Q: The target is the Rieske domain-containing protein from Sulfolobaceae.
Target sequence: MAPVKKVKLCNISDVNEGDIKGFRIENRSLIVIKVKNKIYVYDALCTHRNCNLARMGILKDNKIVCTCHESEFDIETGKPVNGLARKPLTKYEFVIEDNTISVIIP
The binder is an antibody Fv, with HC for the heavy chain and LC for the light, each numbered straight along the sequence shown.
Starting design: VH: QVQLVQSGAEVKKPGASVKVSCKASGYTFKYYYISWVRQAPGQGIEWMGWINAKNGKTNYAQKVQGRVTMTTDRSTSTAYMDLRSLRSDDTAVYYCARVIKDNVSIEPPGLIFQVWGQGTTVTVSS VL: DVVMTQSPLSLPVTLGQPASISCRSSQSLVDDFGDSDLNWFQQRPGQSPRRLIYKADDLDSGVPDRFSGSGSGTDFTLKISRVEAEDVGFYYCMQSLQLPATFGGGTKVEIK

Structure prediction before any mutation:
């Protein structure tokens, strides 16, 4: 079995309801989103033209909006639901231990 | 097309107030912040504050704290900046801008200016 | 507050020649991603400002590639490789690391 790397991102209280928080770990840019007390972790790069959602993203209802070209993604699935993007955002597995969010990197 | 259209030029006497409007179109108004800046003749740009169009929360620059009120009307997608007790050094071109929070910057988080209004000249003279 | 200092205040240039504008911040503009949160704006006569450069050296969409930015931390430069008549106006640096947003005093670019 290939080793699975667990990398600490933040405390769950560091991410506010309805908020996007950006992280860079190793060679990856990630966003953490909290909506209705649920955590979602995605690659930060918009699949249209790699605009960084940590800087250029907002949350609109149940969608992640990339403000570079107005691509919209479903928060729960990461799938494109409007605009120019055609591929879903890459979802990362994560664990929450002692109120700490850690991402699982293959 | 995202657009911010501001109200027309104003001439005021010292001690009066001015209220500048900024009408937004081409996007969902409540999901963005509106920031106000001003530029005095022959001077650089000075940040005045921002307002969150979703909940009306504001953050004002120290220099204008106590004299400025920023509001929004979501039904008309319009932001307002009311500056009171005007002085001659308030003479400037006032700009609104659509901004978003930079989710990577340190606290308090910086703003990313995306689209600017055309500007409103306010002249304060006796 | 982060103080932004630009030089020169006035920059007379010859068409077709390069131009260079300096901006210095009173503290490091490096963010948690390791990028420097320094922006450059152009304001043509009678117009509102337009962003040219973000993160010190990234060209904004639709901006001609004769514009470039460089620097990190506290010292930054905007360059125009060959000045065109349409480049006349004011140029401002701005830090977007933290509130309050602060701008440099501006540089007037004019044709000799």
């Amino acid at each position: 079995m290939a080793p699975v790397k667990k990398v600490k991102l933040c405390n769950i209280s560091d991410v506010n309801e309805g908020d996007i928080k950006g992280f860079r770990i190793e060679n990856r840019s990630l966003i953490v989103i909290k909506v209705k007390n649920k955590i979602y972790v995605y690659d930060a790069l918009c699949t249209h033209r790699n605009c960084n959602l940590a800087r250029m993203g907002i949350l609109k209802d149940n969608k992640i909006v990339c403000t570079c070209h107005e691509s919209e993604f479903d928060i729960e699935t990461g799938k494109p639901v409007n605009g120019l993007a055609r591929k879903p955002l890459t979802k990362y597995e994560f664990v929450i231990e002692d109120n700490t969010i850690s991402v699982i990197i293959p | 097309q995202v657009q911010l259209v501001q109200s027309g030029a104003e001439v005021k006497k010292p001690g009066a107030s001015v209220k500048v409007s900024c009408k937004a179109s081409g996007y969902t108004f409540k999901y963005y912040y509106i920031s106000w800046v001003r530029q005095a003749p022959g001077q650089g740009i000075e940040w005045m504050g921002w307002i969150n169009a979703k909940n009306g929360k504001t953050n004002y620059a120290q220099k204008v704290q106590g004299r400025v009120t920023m509001t929004t009307d979501r039904s008309t997608s319009t932001a307002y900046m009311d500056l009171r007790s005007l002085r001659s050094d308030d003479t400037a071109v006032y700009y609104c801008a659509r901004v978003i929070k930079d989710n990577v910057s340190i606290e308090p988080p910086g703003l990313i200016f995306q689209v600017w209004g055309q500007g409103t000249t306010v002249t304060v003279s006796s | 507050d982060v103080v932004m200092t630009q030089s020169p205040l006035s920059l007379p240039v010859t068409l077709g020649q390069p131009a260079s504008i300096s901006c210095r911040s009173s503290q490091s503009l490096v963010d948690d991603f390791g990028d420097s949160d320094l922006n450059w704006f152009q304001q043509r006569p009678g117009q509102s400002p337009r962003r040219l450069i973000y993160k010190a050296d990234d060209l904004d969409s639709g901006v001609p590639d004769r514009f470039s930015g460089s620097g990190s931390g506290t010292d930054f430069t905007l360059k125009i490789s060959r000045v065109e008549a349409e480049d006349v106006g004011f140029y401002y640096c701005m830090q977007s690391l933290q509130l309050p947003a602060t701008f440099g005093g501006g540089t007037k670019v004019e044709i000799k």
All structures here are modelled, and every verdict on binding comes from a computed estimate of the interface, not from a measurement. The first design carries two substitutions in CDR-L1, LC D31G and LC D37Y. How does it compare with the parent, the starting design?

A: Its predicted affinity is lower, so the parent stays. In the parent, LC D31 and LC D37 both form salt bridges with the target's R55. Neither G31 nor Y37 has a placement the model trusts. Glycine and tyrosine carry no charge, so the likely reason is that R55 loses acidic partners. The two changes came together, so the loss can't be divided between them.

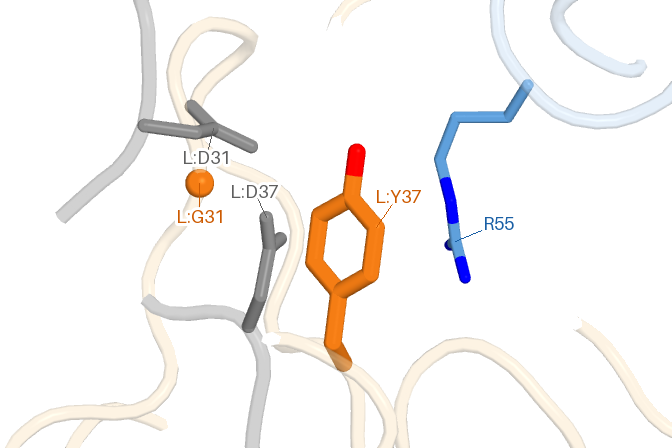
Close-up of LC D31G and LC D37Y with the target's R55; old side chains are gray, new ones orange and the target's residue blue. Dashes in these pictures mark polar contacts in a single prediction; the text follows the consensus of the predictions, so the two can differ.

Q: What if only the first of those positions changes, as LC D31Y?

A: This substitution is predicted to weaken binding, and the parent is kept. Here the effect belongs to one position: D31 pairs with the target's R55, and the tyrosine that replaces it can't be placed reliably. Tyrosine offers size and an aromatic ring but no negative charge, which is probably what matters opposite an arginine.

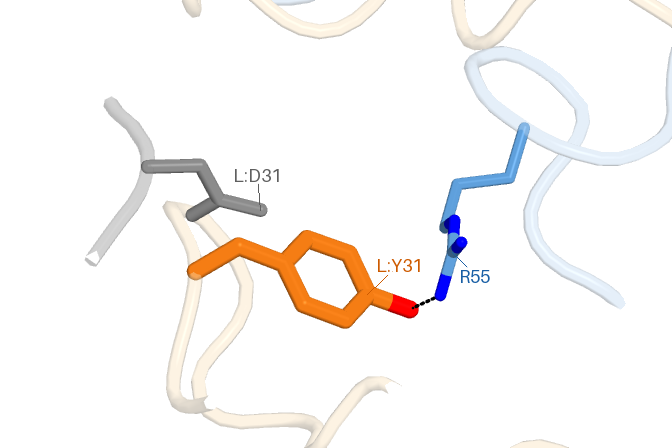
Close-up of LC D31Y with the target's R55.

Q: The next design combines HC Y32H in CDR-H1, HC R98Y in CDR-H3 and LC D35N in CDR-L1. How does it fare?

A: The calculation disfavors it, and the parent remains. Before the change, HC Y32 rests against the target's I58 and T67, HC R98 only grazes E70, and LC D35 forms salt bridges with both R24 and R55. None of the three replacements has a dependable position. Asparagine is close to aspartate in size but uncharged, so lost pairing with the two arginines may contribute. The design doesn't show which substitution costs most.

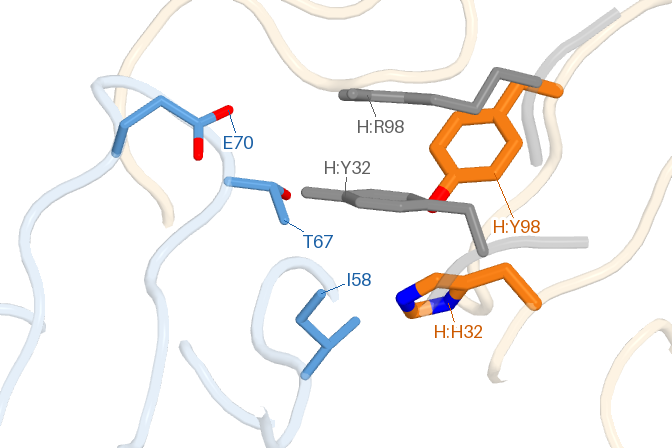
Close-up of HC Y32H and HC R98Y, laid onto the earlier design's pose, with the target's I58, T67 and E70.

Q: Now a single substitution in CDR-H1, HC T28S. What does the smaller residue do?

A: Predicted affinity is higher, and this design becomes the parent. T28 has only slight contact with the target's K60, whereas S28 forms a hydrogen bond to it. Both residues carry a hydroxyl, but serine lacks threonine's extra methyl group, and the reduced bulk may make that bond easier to form.

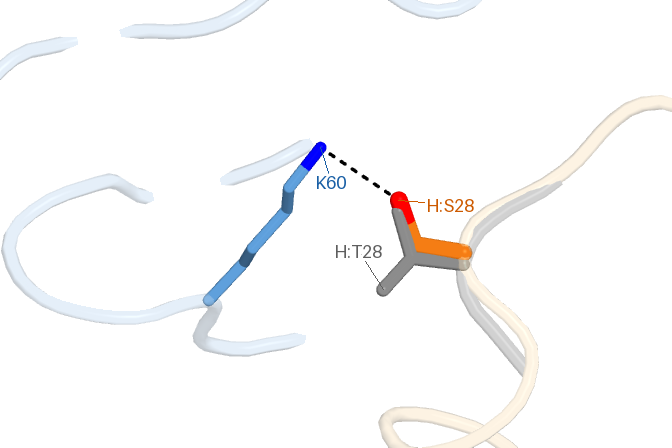
Close-up of HC T28S with the target's K60.

Q: With S28 in place, HC V104I enlarges a hydrophobic residue in CDR-H3 by one carbon. Does the added surface help?

A: No, it is predicted to weaken binding, and the S28 parent stands. V104 sits against the target's G22 and R55, and the model can't settle I104 there with any confidence. Since both side chains are hydrophobic, size is the plainer explanation: the space around V104 may have no room for more.

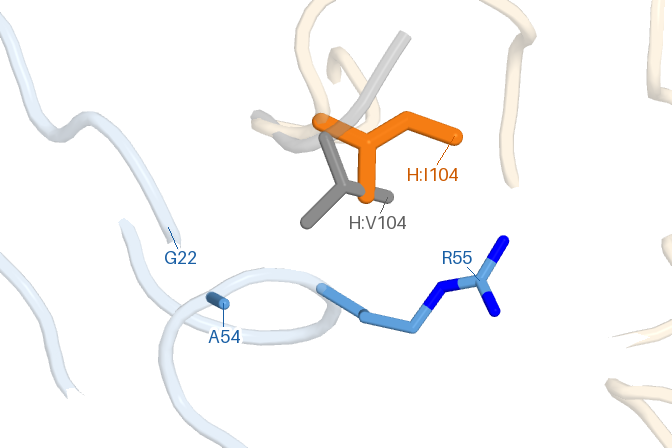
Close-up of HC V104I with the target's G22, A54 and R55.

Q: HC I106R is a more drastic change of character, also in CDR-H3. What does swapping a greasy side chain for a positive one do?

A: Predicted affinity is essentially unchanged, so the parent is retained. Neither I106 nor R106 keeps a steady contact with the target. A position that touches nothing can plausibly tolerate even a large change in chemistry.

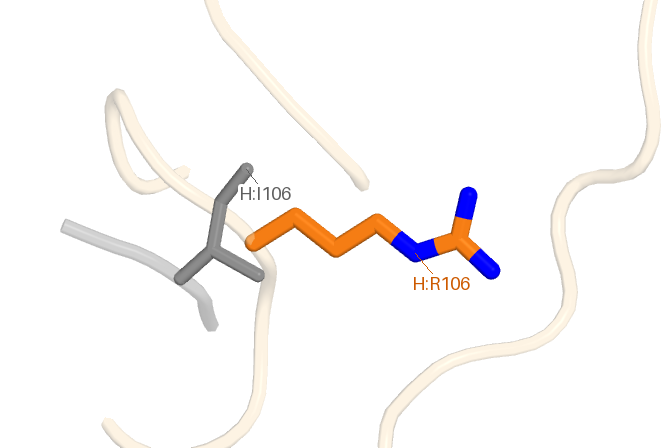
Close-up of HC I106R, where no target residue is close enough to be drawn.

Q: The following design pairs HC Y32V in CDR-H1 with LC F33M in CDR-L1. Both new residues are hydrophobic. Is that enough?

A: It isn't: the pair is predicted to weaken binding strongly, and the parent is unchanged. HC Y32 covers the target's I58 and T67. LC F33 lies against G22, F23, R24 and A54, and its backbone also hydrogen-bonds to R24. Neither V32 nor M33 is placed convincingly. Valine is much smaller than tyrosine and has no ring, so lost coverage at Y32 is one possible cause, but this design can't separate the two substitutions.

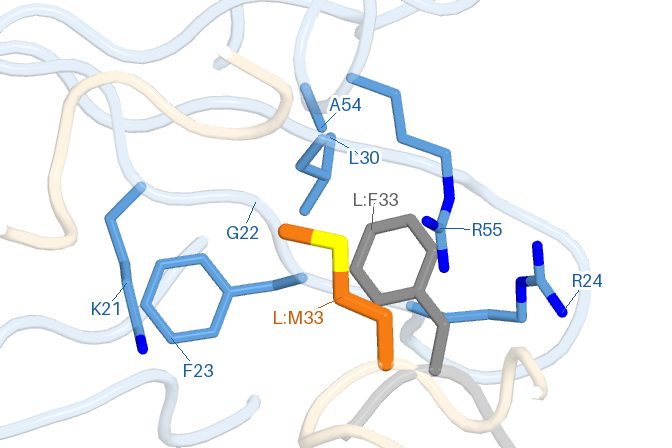
Close-up of LC F33M, laid onto the earlier design's pose, with the target's K21, G22, F23, R24, L30, A54 and R55.

Q: Back at the first CDR-H1 position, HC S28Q keeps a polar side chain but makes it longer. What is the result?

A: The longer side chain is disfavored by the calculation, and S28 stays in the parent. S28's hydrogen bond to the target's K60 is gone, and Q28 makes only marginal contact with that lysine. Elsewhere, the salt bridge between LC D35 and the target's R24 disappears too. Polarity alone doesn't seem to suffice here; the small size of serine probably matters as well.

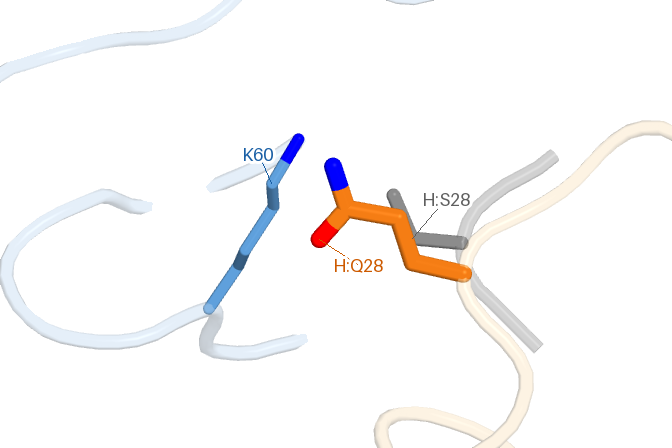
Close-up of HC S28Q with the target's K60.

Q: Next come three substitutions at once: HC D102N in CDR-H3, LC F33E in CDR-L1 and LC Q98E in CDR-L3. How do they do together?

A: Predicted affinity is much lower, and the parent holds. HC D102 forms a salt bridge with the target's R55, LC F33 has the broad contact already described, and LC Q98 has no lasting contact at all. All three new residues lack a reliable pose. One plausible contributor is F33E, which puts a charged group where a hydrophobic ring had been lying against the target, but the combination leaves each share unknown.

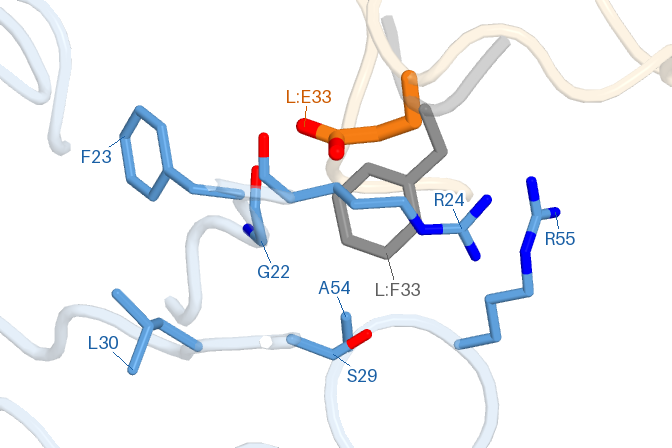
Close-up of LC F33E, laid onto the earlier design's pose, with the target's G22, F23, R24, S29, L30, A54 and R55.

Q: Another triple design has HC Y32W, HC D102E and LC D35Q. The first keeps an aromatic ring and the second keeps a negative charge. Does that preserve binding?

A: Not by this estimate: the design is predicted to destabilize the complex by a large margin, and the parent stays. HC Y32 touches the target's I58 and T67, HC D102 pairs with R55, and LC D35 pairs with R24 and R55. The model is unsure where any of the replacements sits. Glutamine removes the charge at LC 35, which may account for part of the loss. What W32 and E102 contribute can't be read from this result.

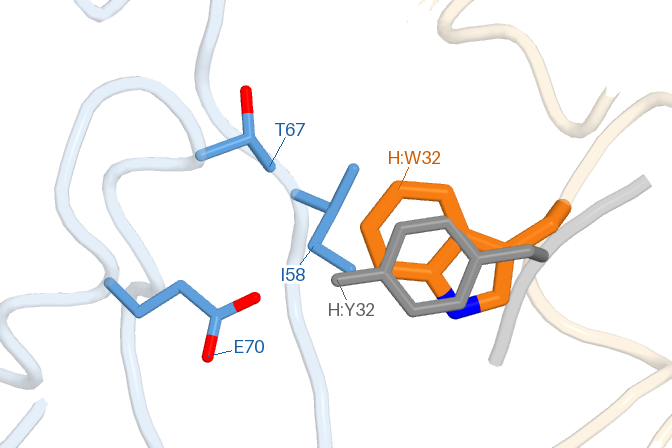
Close-up of HC Y32W with the target's I58, T67 and E70.

Q: HC S28T restores the original threonine, and HC N103S changes a CDR-H3 residue alongside it. What happens?

A: Predicted affinity drops sharply, and the parent is kept. N103 is well engaged: it touches the target's I20 and A54, shares backbone-to-backbone hydrogen bonds with G22 and A54, and adds a side-chain hydrogen bond to the backbone of A54. Neither T28 nor S103 is positioned with confidence. Since S28T merely undoes a substitution worth a plain gain, the larger loss here suggests that N103S is harmful too, perhaps because serine's shorter side chain can't replace asparagine's contacts.

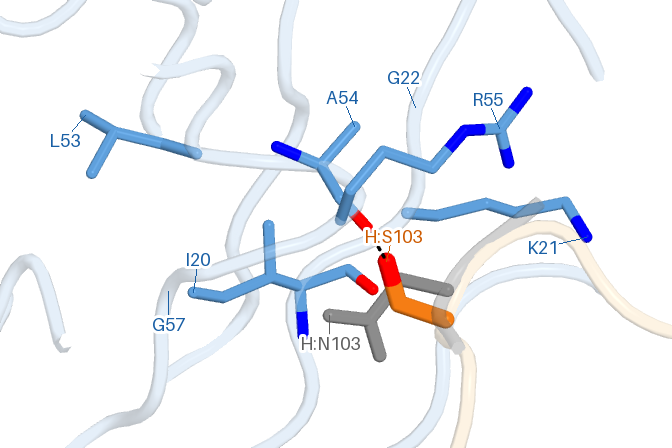
Close-up of HC N103S with the target's I20, K21, G22, L53, A54, R55 and G57.

Q: Now three CDR-H3 substitutions arrive together: HC D102N, HC N103G and HC I106R. How does this design compare?

A: It is favored by the calculation and becomes the new parent, carrying N102, G103 and R106 along with S28. The gain comes despite visible losses. N102 gives up the salt bridge with the target's R55 and only brushes A54 and R55, while LC D35 loses its pairing with R24. G103 drops the side-chain contacts of asparagine but keeps the backbone hydrogen bonds to G22 and A54. There are new contacts too: HC I100 reaches T67, and LC F33 reaches A44 and N52. Glycine's small size and flexibility may suit this tight backbone pairing. I106R made no difference alone, so the benefit more likely lies with D102N, N103G or both, which this design doesn't separate.

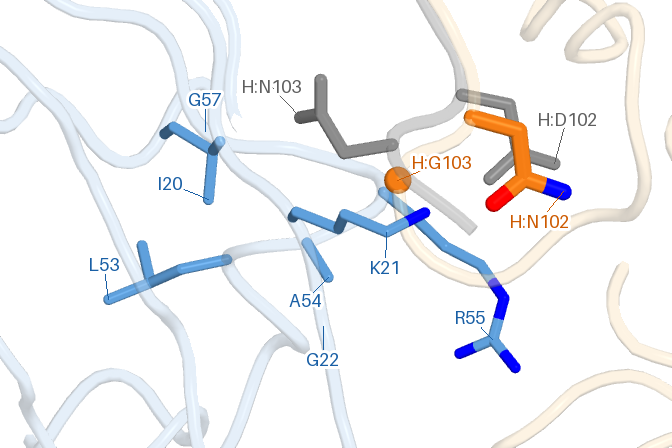
Close-up of HC D102N and HC N103G with the target's I20, K21, G22, L53, A54, R55 and G57.

Q: On that parent, HC Y31F in CDR-H1 removes a hydroxyl and LC D37N in CDR-L1 removes a charge. What do they cost?

A: Very little: predicted affinity stays about level, and the parent is not replaced. F31 still rests on the target's K60 and D61 but lacks Y31's hydrogen bond to D61. N37 has only faint contact with R55, where D37 had a salt bridge. HC S28 now lies against K60, while the newer contacts of HC I100 with T67 and of LC F33 with A44 and N52 vanish. The ring at 31 may supply much of that residue's value, though two changes that offset each other would look the same.

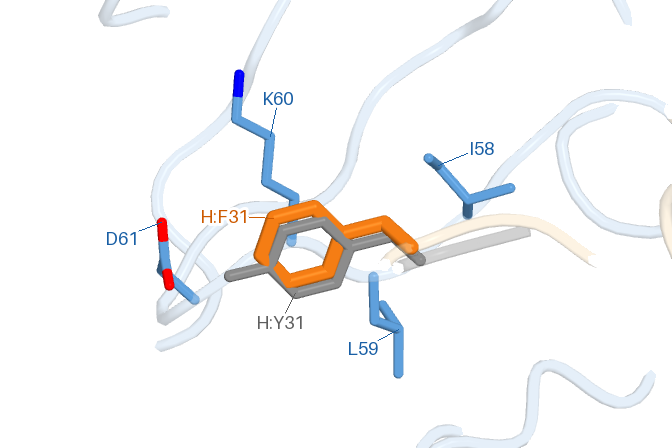
Close-up of HC Y31F with the target's I58, L59, K60 and D61.

Q: The next design has HC Y31Q in CDR-H1, plus HC G103Y and HC I112Y in CDR-H3. How is it judged?

A: Binding is predicted to be far weaker, so the parent remains. Y31 contacts K60 and D61, G103 makes backbone hydrogen bonds with G22 and A54, and I112 sits against R55 and M56, all on the target. No replacement is given a credible position. A bulky tyrosine is a poor match for a spot where glycine lies close to the target's backbone, so G103Y is a reasonable suspect, but the other two substitutions could also contribute.

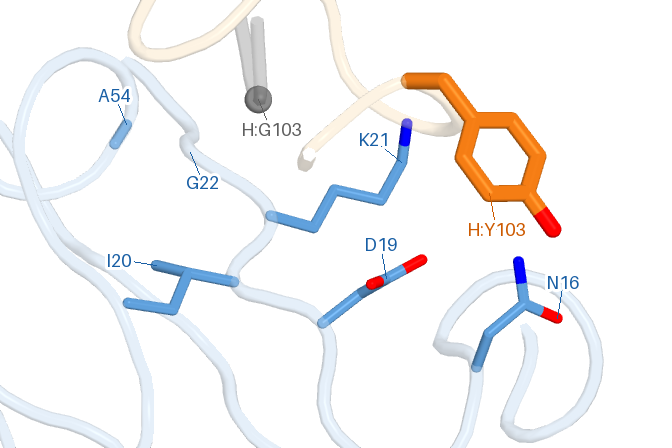
Close-up of HC G103Y, laid onto the earlier design's pose, with the target's N16, D19, I20, K21, G22 and A54.

Q: LC F33M returns, this time with LC D57S in CDR-L2. Does methionine behave differently here?

A: It does: this pair is predicted to strengthen binding, and it becomes the parent. M33 keeps the contacts with the target's G22, F23, R24, S29 and N52, though the one with A44 and the backbone hydrogen bond to R24 are gone. HC I100 also loses its contact with T67. LC 57 has no steady contact before or after. The contacts don't explain the gain; at most, methionine's flexible hydrophobic chain seems able to cover much of the same surface. The result also hints that Y32V did much of the damage in the earlier pairing with F33M, although the parent was different then.

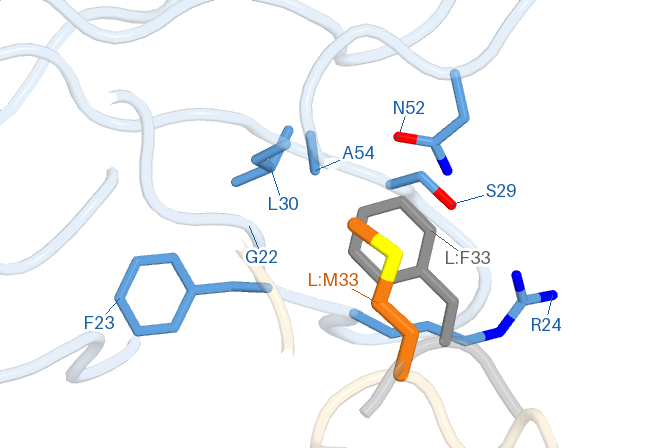
Close-up of LC F33M with the target's G22, F23, R24, S29, L30, N52 and A54.

Q: One more CDR-H3 position: HC Q114S. Can a shorter polar residue take over?

A: Predicted affinity is lower, and the parent stands. Q114 hydrogen-bonds to the target's T67, whereas S114 has no steady contact. Both side chains are polar, so the likely problem is that serine is too short to reach.

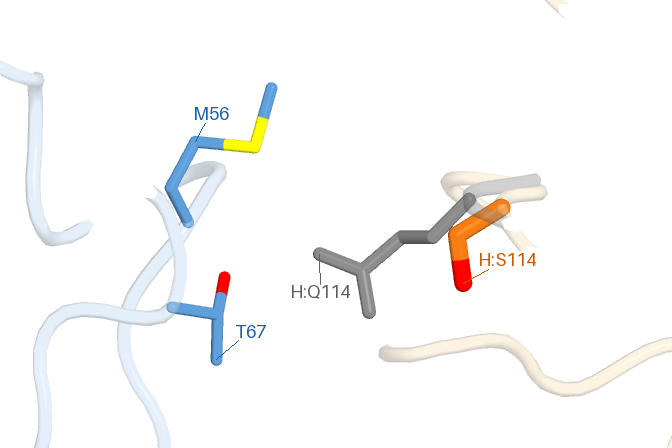
Close-up of HC Q114S with the target's M56 and T67.

Q: Which design is best overall, and what does it carry?

A: The best is the parent just tested against, with HC T28S, D102N, N103G and I106R and LC F33M and D57S. Its predicted affinity is far higher than that of the starting design, though the modelled interface earns only moderate confidence.
Final design: VH: QVQLVQSGAEVKKPGASVKVSCKASGYSFKYYYISWVRQAPGQGIEWMGWINAKNGKTNYAQKVQGRVTMTTDRSTSTAYMDLRSLRSDDTAVYYCARVIKNGVSREPPGLIFQVWGQGTTVTVSS VL: DVVMTQSPLSLPVTLGQPASISCRSSQSLVDDMGDSDLNWFQQRPGQSPRRLIYKASDLDSGVPDRFSGSGSGTDFTLKISRVEAEDVGFYYCMQSLQLPATFGGGTKVEIK

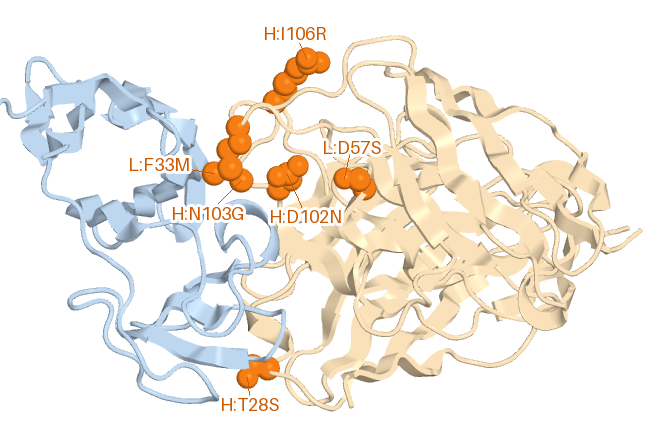
The whole final complex, with the target pale blue, the binder pale orange and the side chains that differ from the start shown as orange spheres.

Q: What, then, does this target want from a binder?

A: The predictions favor acidic residues in CDR-L1 facing the target's R55. LC D31 has the clearest support, since a lone change to tyrosine is disfavored. LC D35 also looks worth keeping, but it was only changed in combinations. LC D37 seems more negotiable, as D37N came at no net cost alongside Y31F. Negative charge isn't needed everywhere near R55: HC D102N belongs to a favored design, though its own effect was never isolated.

In CDR-H1, a small hydroxyl residue suits HC 28 beside K60, with serine preferred over both threonine and glutamine. An aromatic residue at HC 31 appears sufficient against K60 and D61. HC Y32, against I58 and T67, is best left as tyrosine: designs with histidine, valine or tryptophan there all fared worse, always with other changes present.

In CDR-H3, HC 103 lies close to the target's G22 and A54, and glycine fits there within a favored combination, while serine and tyrosine appear in strongly disfavored ones. HC V104 should not grow to isoleucine, and HC Q114 needs its length to reach T67. LC 33 calls for a hydrophobic side chain, with methionine workable and glutamate suspect.

What to avoid, then, is removing the acid at LC 31, adding bulk at HC 103 or 104, and shortening HC 114. HC 106, which touches nothing, is a freer place to vary. All of this is what the predictions favor, and whether any of these designs really binds remains unknown.